Mutating a nanobody against an HPr domain protein

A methionine on one of the target's helices stood out in this site, with side chains from the nanobody's framework, CDR2 and CDR3 gathered around it. The target was an HPr domain-containing protein from a Clostridiales bacterium, possibly a single domain of it. Every structure and binding outcome here came from computation, not experiment.

Target sequence: MRELYVTLPDVQRVQKFVSTLTKLNGDFELVSGGHVLDARSLMGIFTLDLAHPILLRVYDESQPNINAMRPFLADGEEEIR

Starting nanobody: QVQLQESGGGLVQAGGSLRLSCAASGSISSFDGMGWYRQAPGKQRELVAAIVNGDDISYANSVKGRFTISRDNAANTVYLQMNSLKPEDTAVYYCNVVRRDSSGYLTEYWGQGTQVTVSS

A model of the two together, with the target as the first chain:
């Protein structure tokens, strides 16, 4: 399991994020403010505080999964190798 | 478990109106988010309208000013009033809710969908 911070500042970015995940295998979770949710749940994402970076859990750490998250990474997020 | 049942779909001419209802088993005041999605043939499901965190309402840009989401907590029902309907509003409309459990996990529930068809 790998943890990343992502930014999802508007509706369009959230929709693109969820659309990207729909094409990928494995489980993804978002964690914010004591809430954990399936990252593919668009309604669930809108219940989060989108003004700040959100923790993403990537359970299948395959290179395709990690690479697909790069456009959404918070600034300075390079902890994944 | 939460069960959702949509109703109110059908065939309507452009410029017309429909009101969708989504009846929930259990109290809707316990949901962290509730709303409506739609999916047209060959397209991805899109969020149409939502009520989140009590009273925060949002709409897709394509429906702003024409659609109104509301709820009746006593009837455990979420509504979508759709006015000034256009052929591009033709889709299956789905009710969706999310609720946080005691561990903090947000669980998502879906209705079976109701068809809305808008003819020109």
């Amino acid at each position: 399991m790998r943890e990343l911070y992502v930014t999802l500042p508007d509706v369009q970015r959230v929709q693109k994020f969820v659309s990207t995940l729909t094409k990928l295998n494995g489980d993804f979770e978002l964690v914010s403010g004591g809430h954990v949710l399936d990252a593919r749940s668009l309604m669930g994402i809108f219940t989060l505080d989108l003004a700040h970076p959100i923790l993403l859990r990537v359970y299948d750490e395959s290179q395709p999964n990690i690479n697909a998250m790069r456009p959404f990474l918070a600034d300075g997020e390079e902890e994944i190798r | 478990q939460v069960q959702l049942q949509e109703s109110g779909g059908g065939l309507v001419q452009a410029g017309g109106s429909l009101r969708l209802s989504c009846a929930a088993s259990g109290s809707i005041s316990s949901f962290d988010g509730m709303g409506w999605y739609r999916q047209a043939p060959g397209k991805q499901r899109e969020l149409v309208a939502a009520i989140v965190n009590g009273d925060d309402i949002s709409y897709a840009n394509s429906v702003k000013g024409r659609f109104t989401i509301s709820r009746d907590n006593a009837a455990n029902t979420v509504y979508l009033q759709m006015n000034s309907l256009k052929p591009e509003d033709t889709a299956v409309y789905y009710c969706n809710v999310v609720r946080r459990d005691s561990s903090g996990y947000l669980t998502e529930y879906w209705g079976q969908g109701t068809q809305v068809t808008v003819s020109s």

Numbering was sequential along each chain, with no antibody scheme. The methionine, target M43, formed a hydrophobic patch with L42 and F46, covered by binder Y37, L47, A50, V52 and V98. Nearby, binder G104 and L106 made backbone hydrogen bonds with V36 on a target strand. Each variant was built on and compared with the reference, meaning the best design so far.

G33Y put a tyrosine in CDR1, where glycine had only grazed target M43 and T47. The binder bearing G33Y was predicted to engage the target far less tightly than the reference, the starting nanobody. No reliable pose emerged, though a ring may simply have been too large for the space beside the helix.

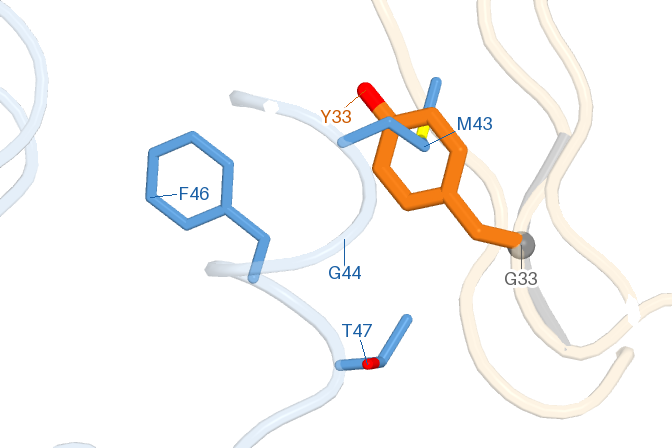
G33Y overlaid on the earlier pose, with the old residue gray, the new one orange and target M43, G44, F46 and T47 blue. Throughout, dashed lines are the polar contacts of just the one model drawn; the text follows the consensus of the predictions, so the two can differ.

G33N tried a smaller, polar side chain at the same glycine next to target M43 and T47. This variant was modelled as a much weaker binder than the reference. It too could not be placed with confidence, suggesting that the position needed glycine's small size or backbone freedom. G33 stayed.

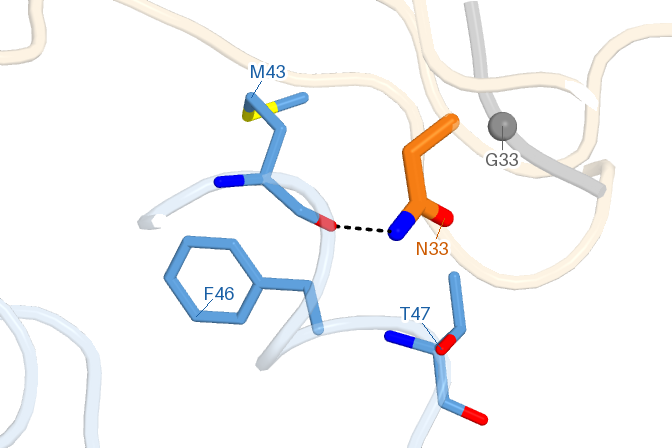
G33N beside target M43, F46 and T47.

G35N/G104K replaced a CDR1 glycine that brushed target M43 and the CDR3 glycine paired with the backbone of target V36. By prediction, the pair left the binder holding the target far less tightly. There was no trustworthy pose. Crowding near the methionine was plausible, but neither mutation was tested alone.

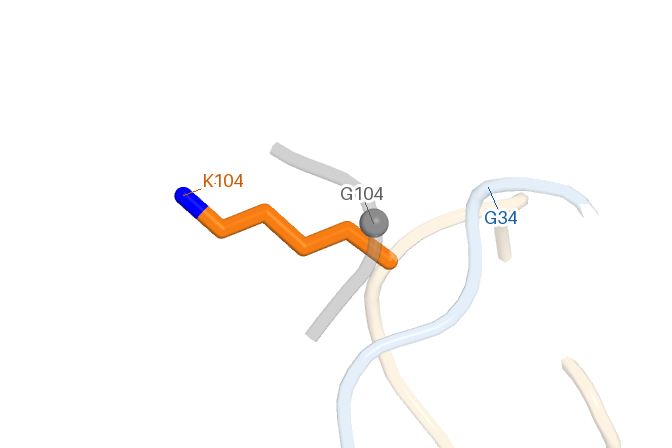
G104K near target G34.

E108V removed a CDR3 glutamate that lay against target S41 and hydrogen-bonded to it. The binder bearing E108V was computed to engage the target less tightly than the reference did. Its pose was uncertain, but a valine side chain cannot form that hydrogen bond, which may have contributed.

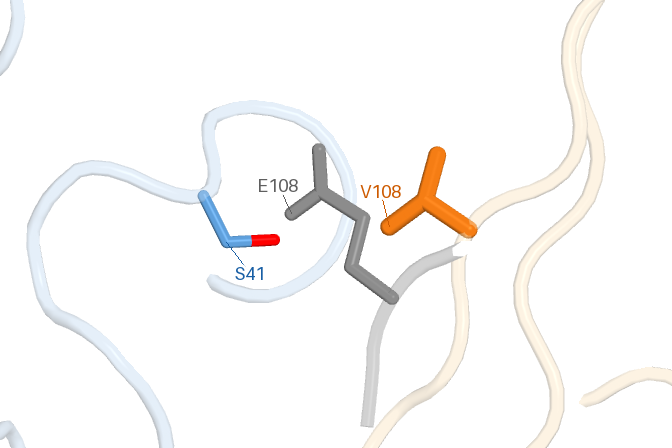
E108V beside target S41.

D32Q/G104A changed a CDR1 aspartate in slight contact with target T47 and the glycine paired with target V36. The variant was a stronger predicted binder and became the reference. Q32 still only skimmed target T47, and A104 kept the backbone bond. Elsewhere, binder S103 gained a backbone hydrogen bond to target H35, while binder E108 came near the like-charged target D38. A subtly reseated CDR3 or the removal of a charge from CDR1 could have helped, but the two effects were not separable.

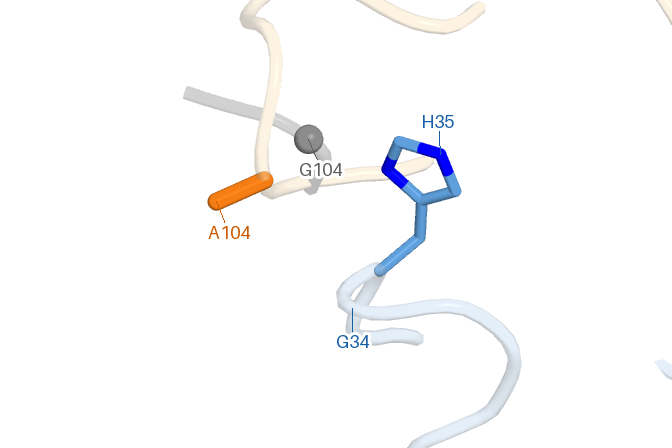
G104A near target G34 and H35.

E108T replaced the glutamate that now sat near target D38 while still packing and bonding with target S41. In the model, E108T left the binder binding far less tightly. Threonine kept the hydrogen bond but lost the packing, and the bond from binder S103 to target H35 disappeared. New contacts of binder N96 with target M43 and binder L106 with target H35 did not compensate. Relieving the charge repulsion apparently mattered less than glutamate's fit.

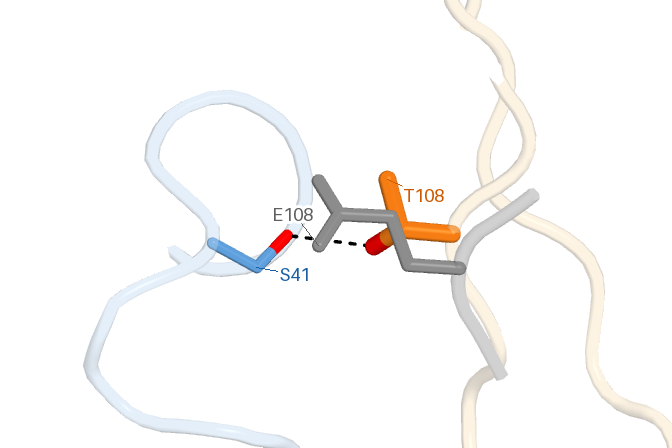
E108T beside target S41.

A104G/E108D restored glycine opposite target V36 and shortened the acid at target S41. The binder bearing both was expected to engage the target less tightly than the reference did. D108 bonded to target S41 without packing against it, and binder S103 and G104 lost their bonds to the strand, although binder V52 gained contact with target F46. A looser strand pairing or the shorter reach could have been responsible.

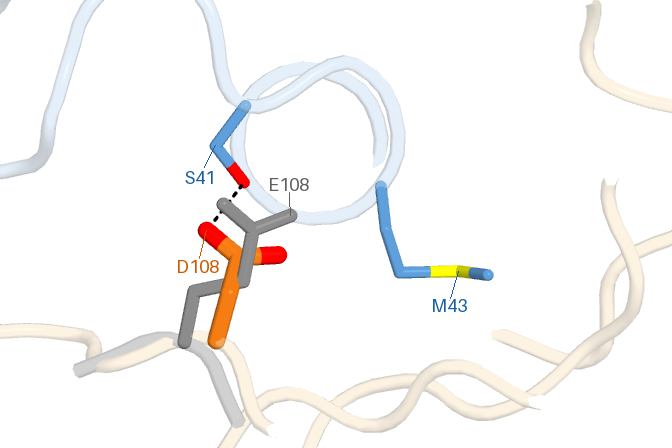
E108D with target S41 and M43.

N96E/Y105G altered two CDR3 residues, an asparagine at the fringe of target M43 and a tyrosine resting on target V36. The variant was computed to be a far weaker binder than the reference. E96 packed against target M43 and binder V52 met target F46, but G105 made no lasting contact. Binder S103 and A104 lost their strand bonds, and binder V98 left target G44. Swapping the ring for flexible glycine may have loosened the loop, and a charge beside methionine may also have been costly.

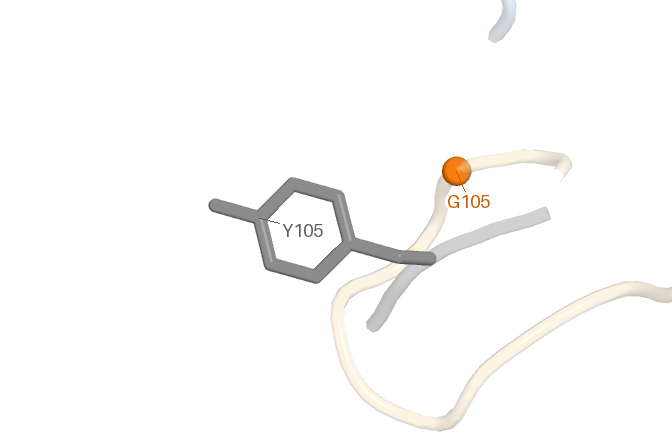
Y105G, with the old binder overlaid on the new pose and no target residue near enough to draw.

N96M/Y105G again removed the tyrosine from target V36, this time with methionine replacing the asparagine near target M43. The predicted result was much looser binding, with no dependable pose. A nonpolar residue at 96 thus offered no rescue, which cast suspicion on the shared Y105G without isolating it.

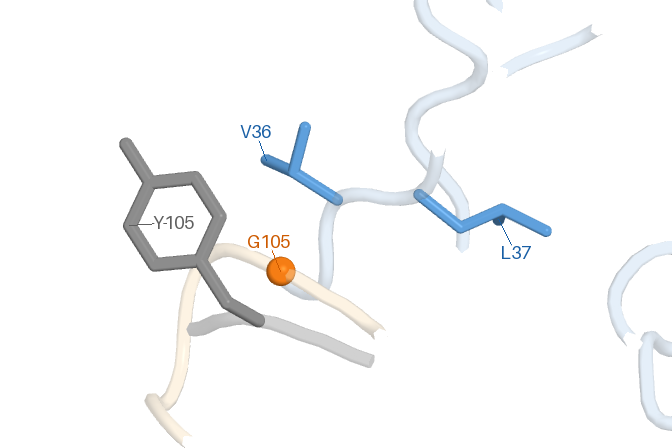
Y105G overlaid on the earlier pose, with target V36 and L37.

N53R/A104G exchanged a CDR2 asparagine that touched target T47 and bonded to its backbone, along with the alanine paired with target V36. The binder bearing them was predicted to engage the target less tightly than the reference did. R53 still touched target T47 but bonded to the backbone of target L48 instead. G104 kept its pairing, binder S103 lost its bond, and some packing was gained elsewhere. These mixed changes did not clearly explain the decline.

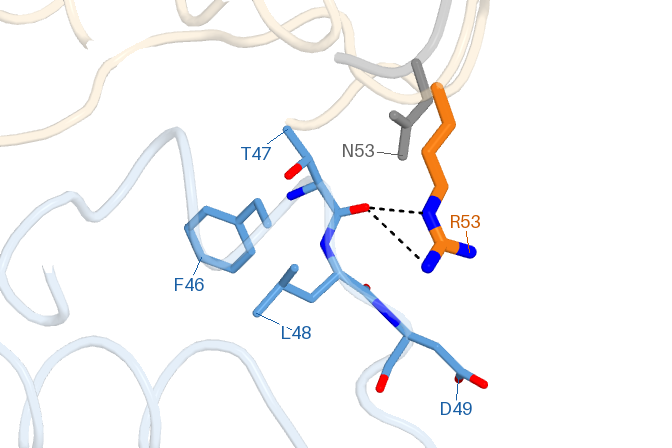
N53R with target F46, T47, L48 and D49.

R100K/L106Q changed an arginine that packed and bonded with target H35, and a leucine that paired with target V36 and lay against L37 and G44. The variant was about equal to the reference in modelled binding and was not kept. K100 retained only the packing on target H35. Q106 held the backbone bond and the contact with target L37, and added a hydrogen bond to target T47. Gains and losses may have cancelled.

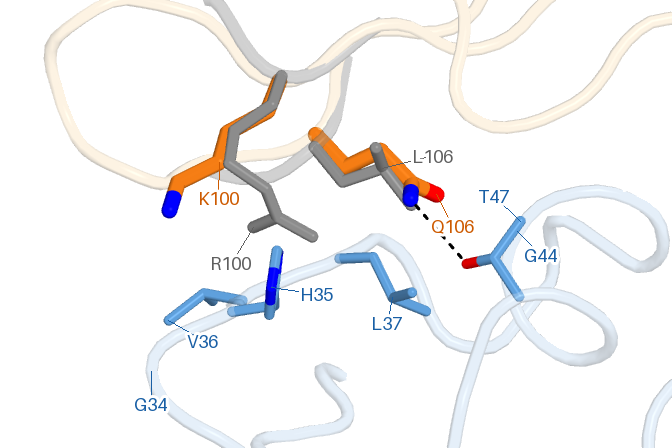
R100K/L106Q with target H35, V36, L37, G44 and T47.

N96Y/A104Y placed tyrosines where asparagine had lightly touched target M43 and alanine had paired with target V36. According to the calculation, this left the binder binding far less tightly. No pose was convincing. Either ring might have been too bulky for a position so close to the target.

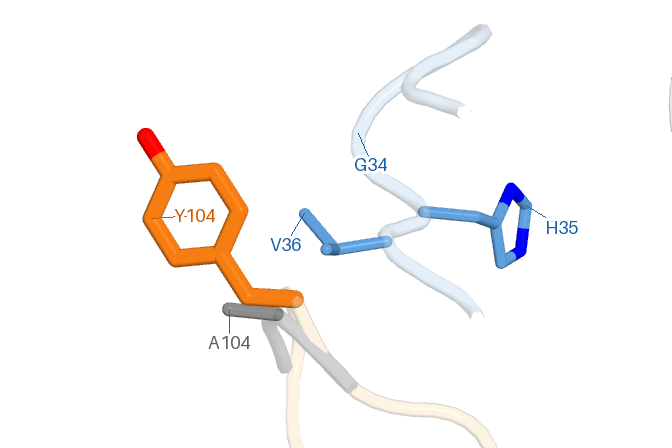
A104Y near target G34, H35 and V36.

R100Y/A104G replaced the arginine on target H35 and the alanine opposite target V36. The binder bearing this pair was predicted to engage the target more tightly, and it became the reference, now differing from the start by D32Q/R100Y. Y100 packed against target H35 and L37 and hydrogen-bonded to target T47, while G104 kept its backbone bond. Binder Q32 and V52 gained packing on target T47 and F46, respectively. Binder E108 was no longer close to target D38, binder S103 lost its bond and binder V98 left target G44. The tyrosine plausibly helped by bridging strand and helix, though it was never tested alone.

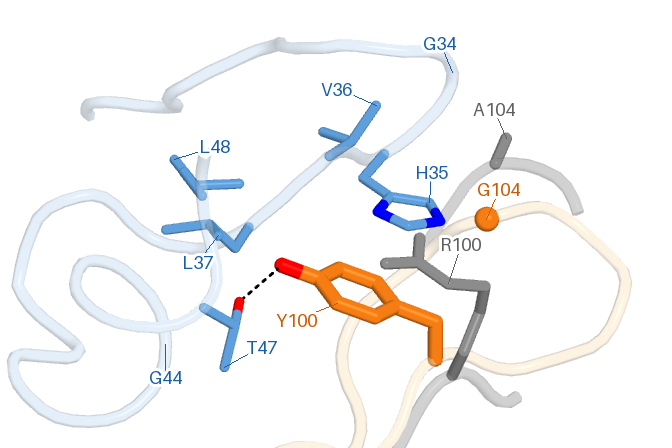
R100Y/A104G with target G34, H35, V36, L37 and T47.

E108Y put a ring in place of the glutamate, whose remaining contact was its hydrogen bond to target S41. The variant was a weaker predicted binder than the reference. Y108 lay against target D38 and S41 and bonded to the D38 backbone, but the serine bond was gone and binder Y100 lost contact with target L37. With the earlier substitutions, this suggested that a long, flexible hydrogen-bond acceptor suited the position.

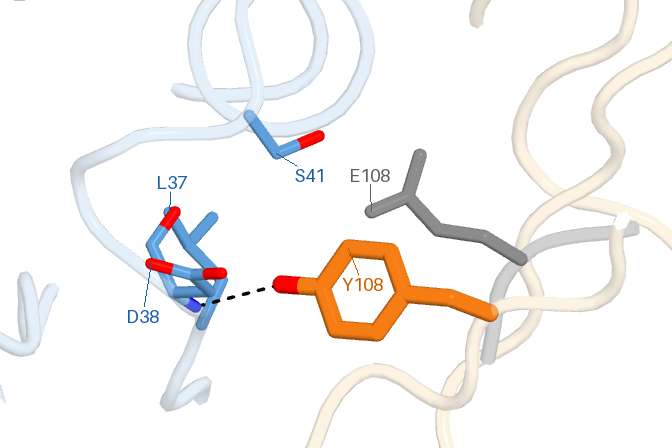
E108Y with target L37, D38 and S41.

V98P/Y100M changed the valine on target M43 and the tyrosine spanning target H35, L37 and T47. These mutations were expected to leave the binder bound far less tightly. The complex could not be modelled reliably. Proline may have distorted the base of CDR3, and methionine lacked the hydroxyl that had reached the target threonine.

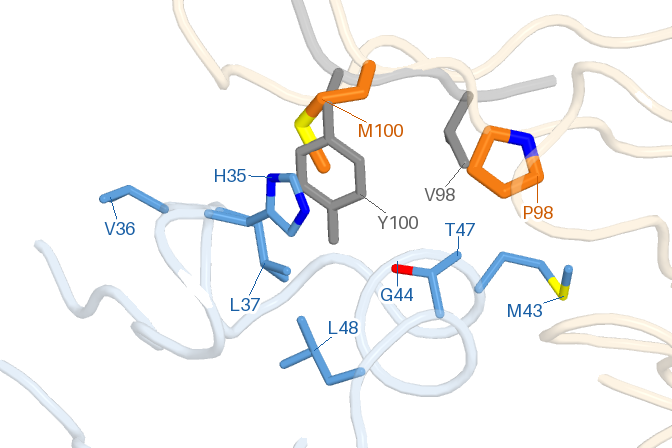
V98P/Y100M with target H35, L37, M43 and T47.

Y105F/L106S altered the tyrosine on target V36 and the leucine that paired with V36 and touched target L37. The binder bearing both was computed to engage the target less tightly than the reference did. Yet those contacts all survived, and S106 added a hydrogen bond to the target V36 backbone. The contacts did not account for the result, although reduced hydrophobic burial was one possibility.

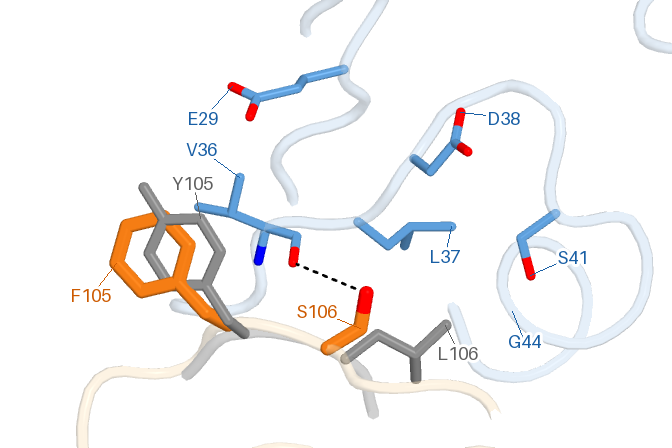
Y105F/L106S with target E29, V36, L37 and D38.

S58I replaced a CDR2 serine that had no consistent contact with the target. The variant was modelled as a stronger binder and became the reference. I58 packed against target F46, with no other contact changes. As a single mutation it could take the credit, most likely for extending the hydrophobic cover over the phenylalanine ring.

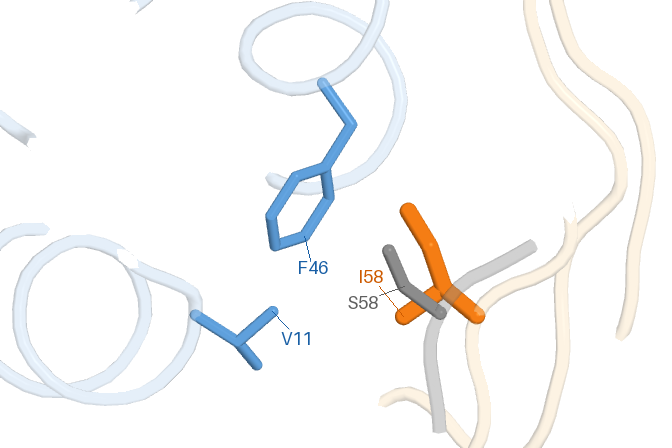
S58I with target V11 and F46.

Y100E/Y105E put acids in place of the bridging tyrosine and the tyrosine on target V36. The prediction was that they left the binder binding far less tightly. E100 packed and bonded with target H35 but reached neither L37 nor T47, and E105 scarcely met target V36. Extra packing by binder V98, L106 and E108 did not make up for this. Charged side chains were probably poor substitutes for rings on these nonpolar surfaces.

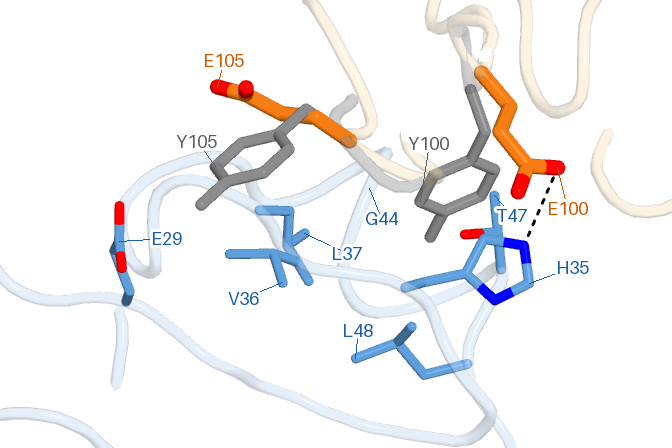
Y100E/Y105E with target E29, H35, V36, L37 and T47.

The best design overall was D32Q/S58I/R100Y, with a confidently modelled interface and far stronger predicted binding than the start.

Final nanobody: QVQLQESGGGLVQAGGSLRLSCAASGSISSFQGMGWYRQAPGKQRELVAAIVNGDDIIYANSVKGRFTISRDNAANTVYLQMNSLKPEDTAVYYCNVVRYDSSGYLTEYWGQGTQVTVSS

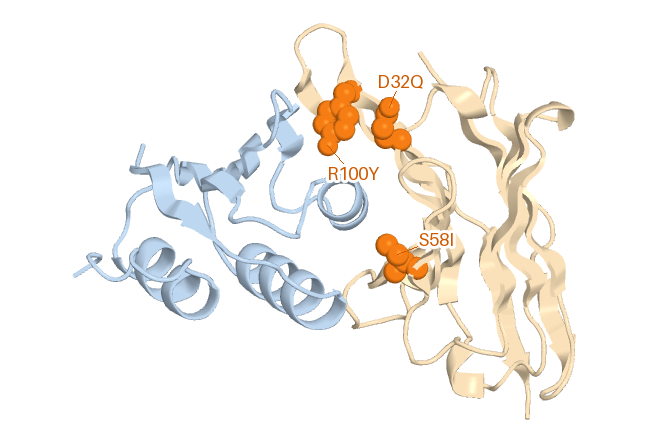
The final complex, with the target pale blue, the binder pale orange and the side chains that differ from the start as orange spheres.

For this target, the predictions favored a close, largely hydrophobic cover over the helix. Binder Y37, A50, N96 and V98 surrounded target M43, and binder L47, V52 and I58 covered target F46. Along the strand, they favored backbone pairing from binder positions 104 and 106 to target V36, with glycine or alanine at 104 and an aromatic ring at 105. Leucine suited 106, although glutamine was tolerated alongside R100K. The preferred polar contacts came from binder Y100, bridging target H35 and L37 to T47, binder N53 on the target T47 backbone, and binder E108 on target S41. Binder Q32 also touched target T47, but its own contribution was never isolated.

The predictions disfavored the side chains tried at binder G33 and every replacement of E108. With the caution due to paired mutations, they also argued against larger residues at binder 35, 96 and 104, proline at 98, and loss of the rings at 100 and 105. An added hydrogen bond was no guarantee of better predicted binding, and the clearest single gain came from a nonpolar side chain placed at the edge of the hydrophobic patch.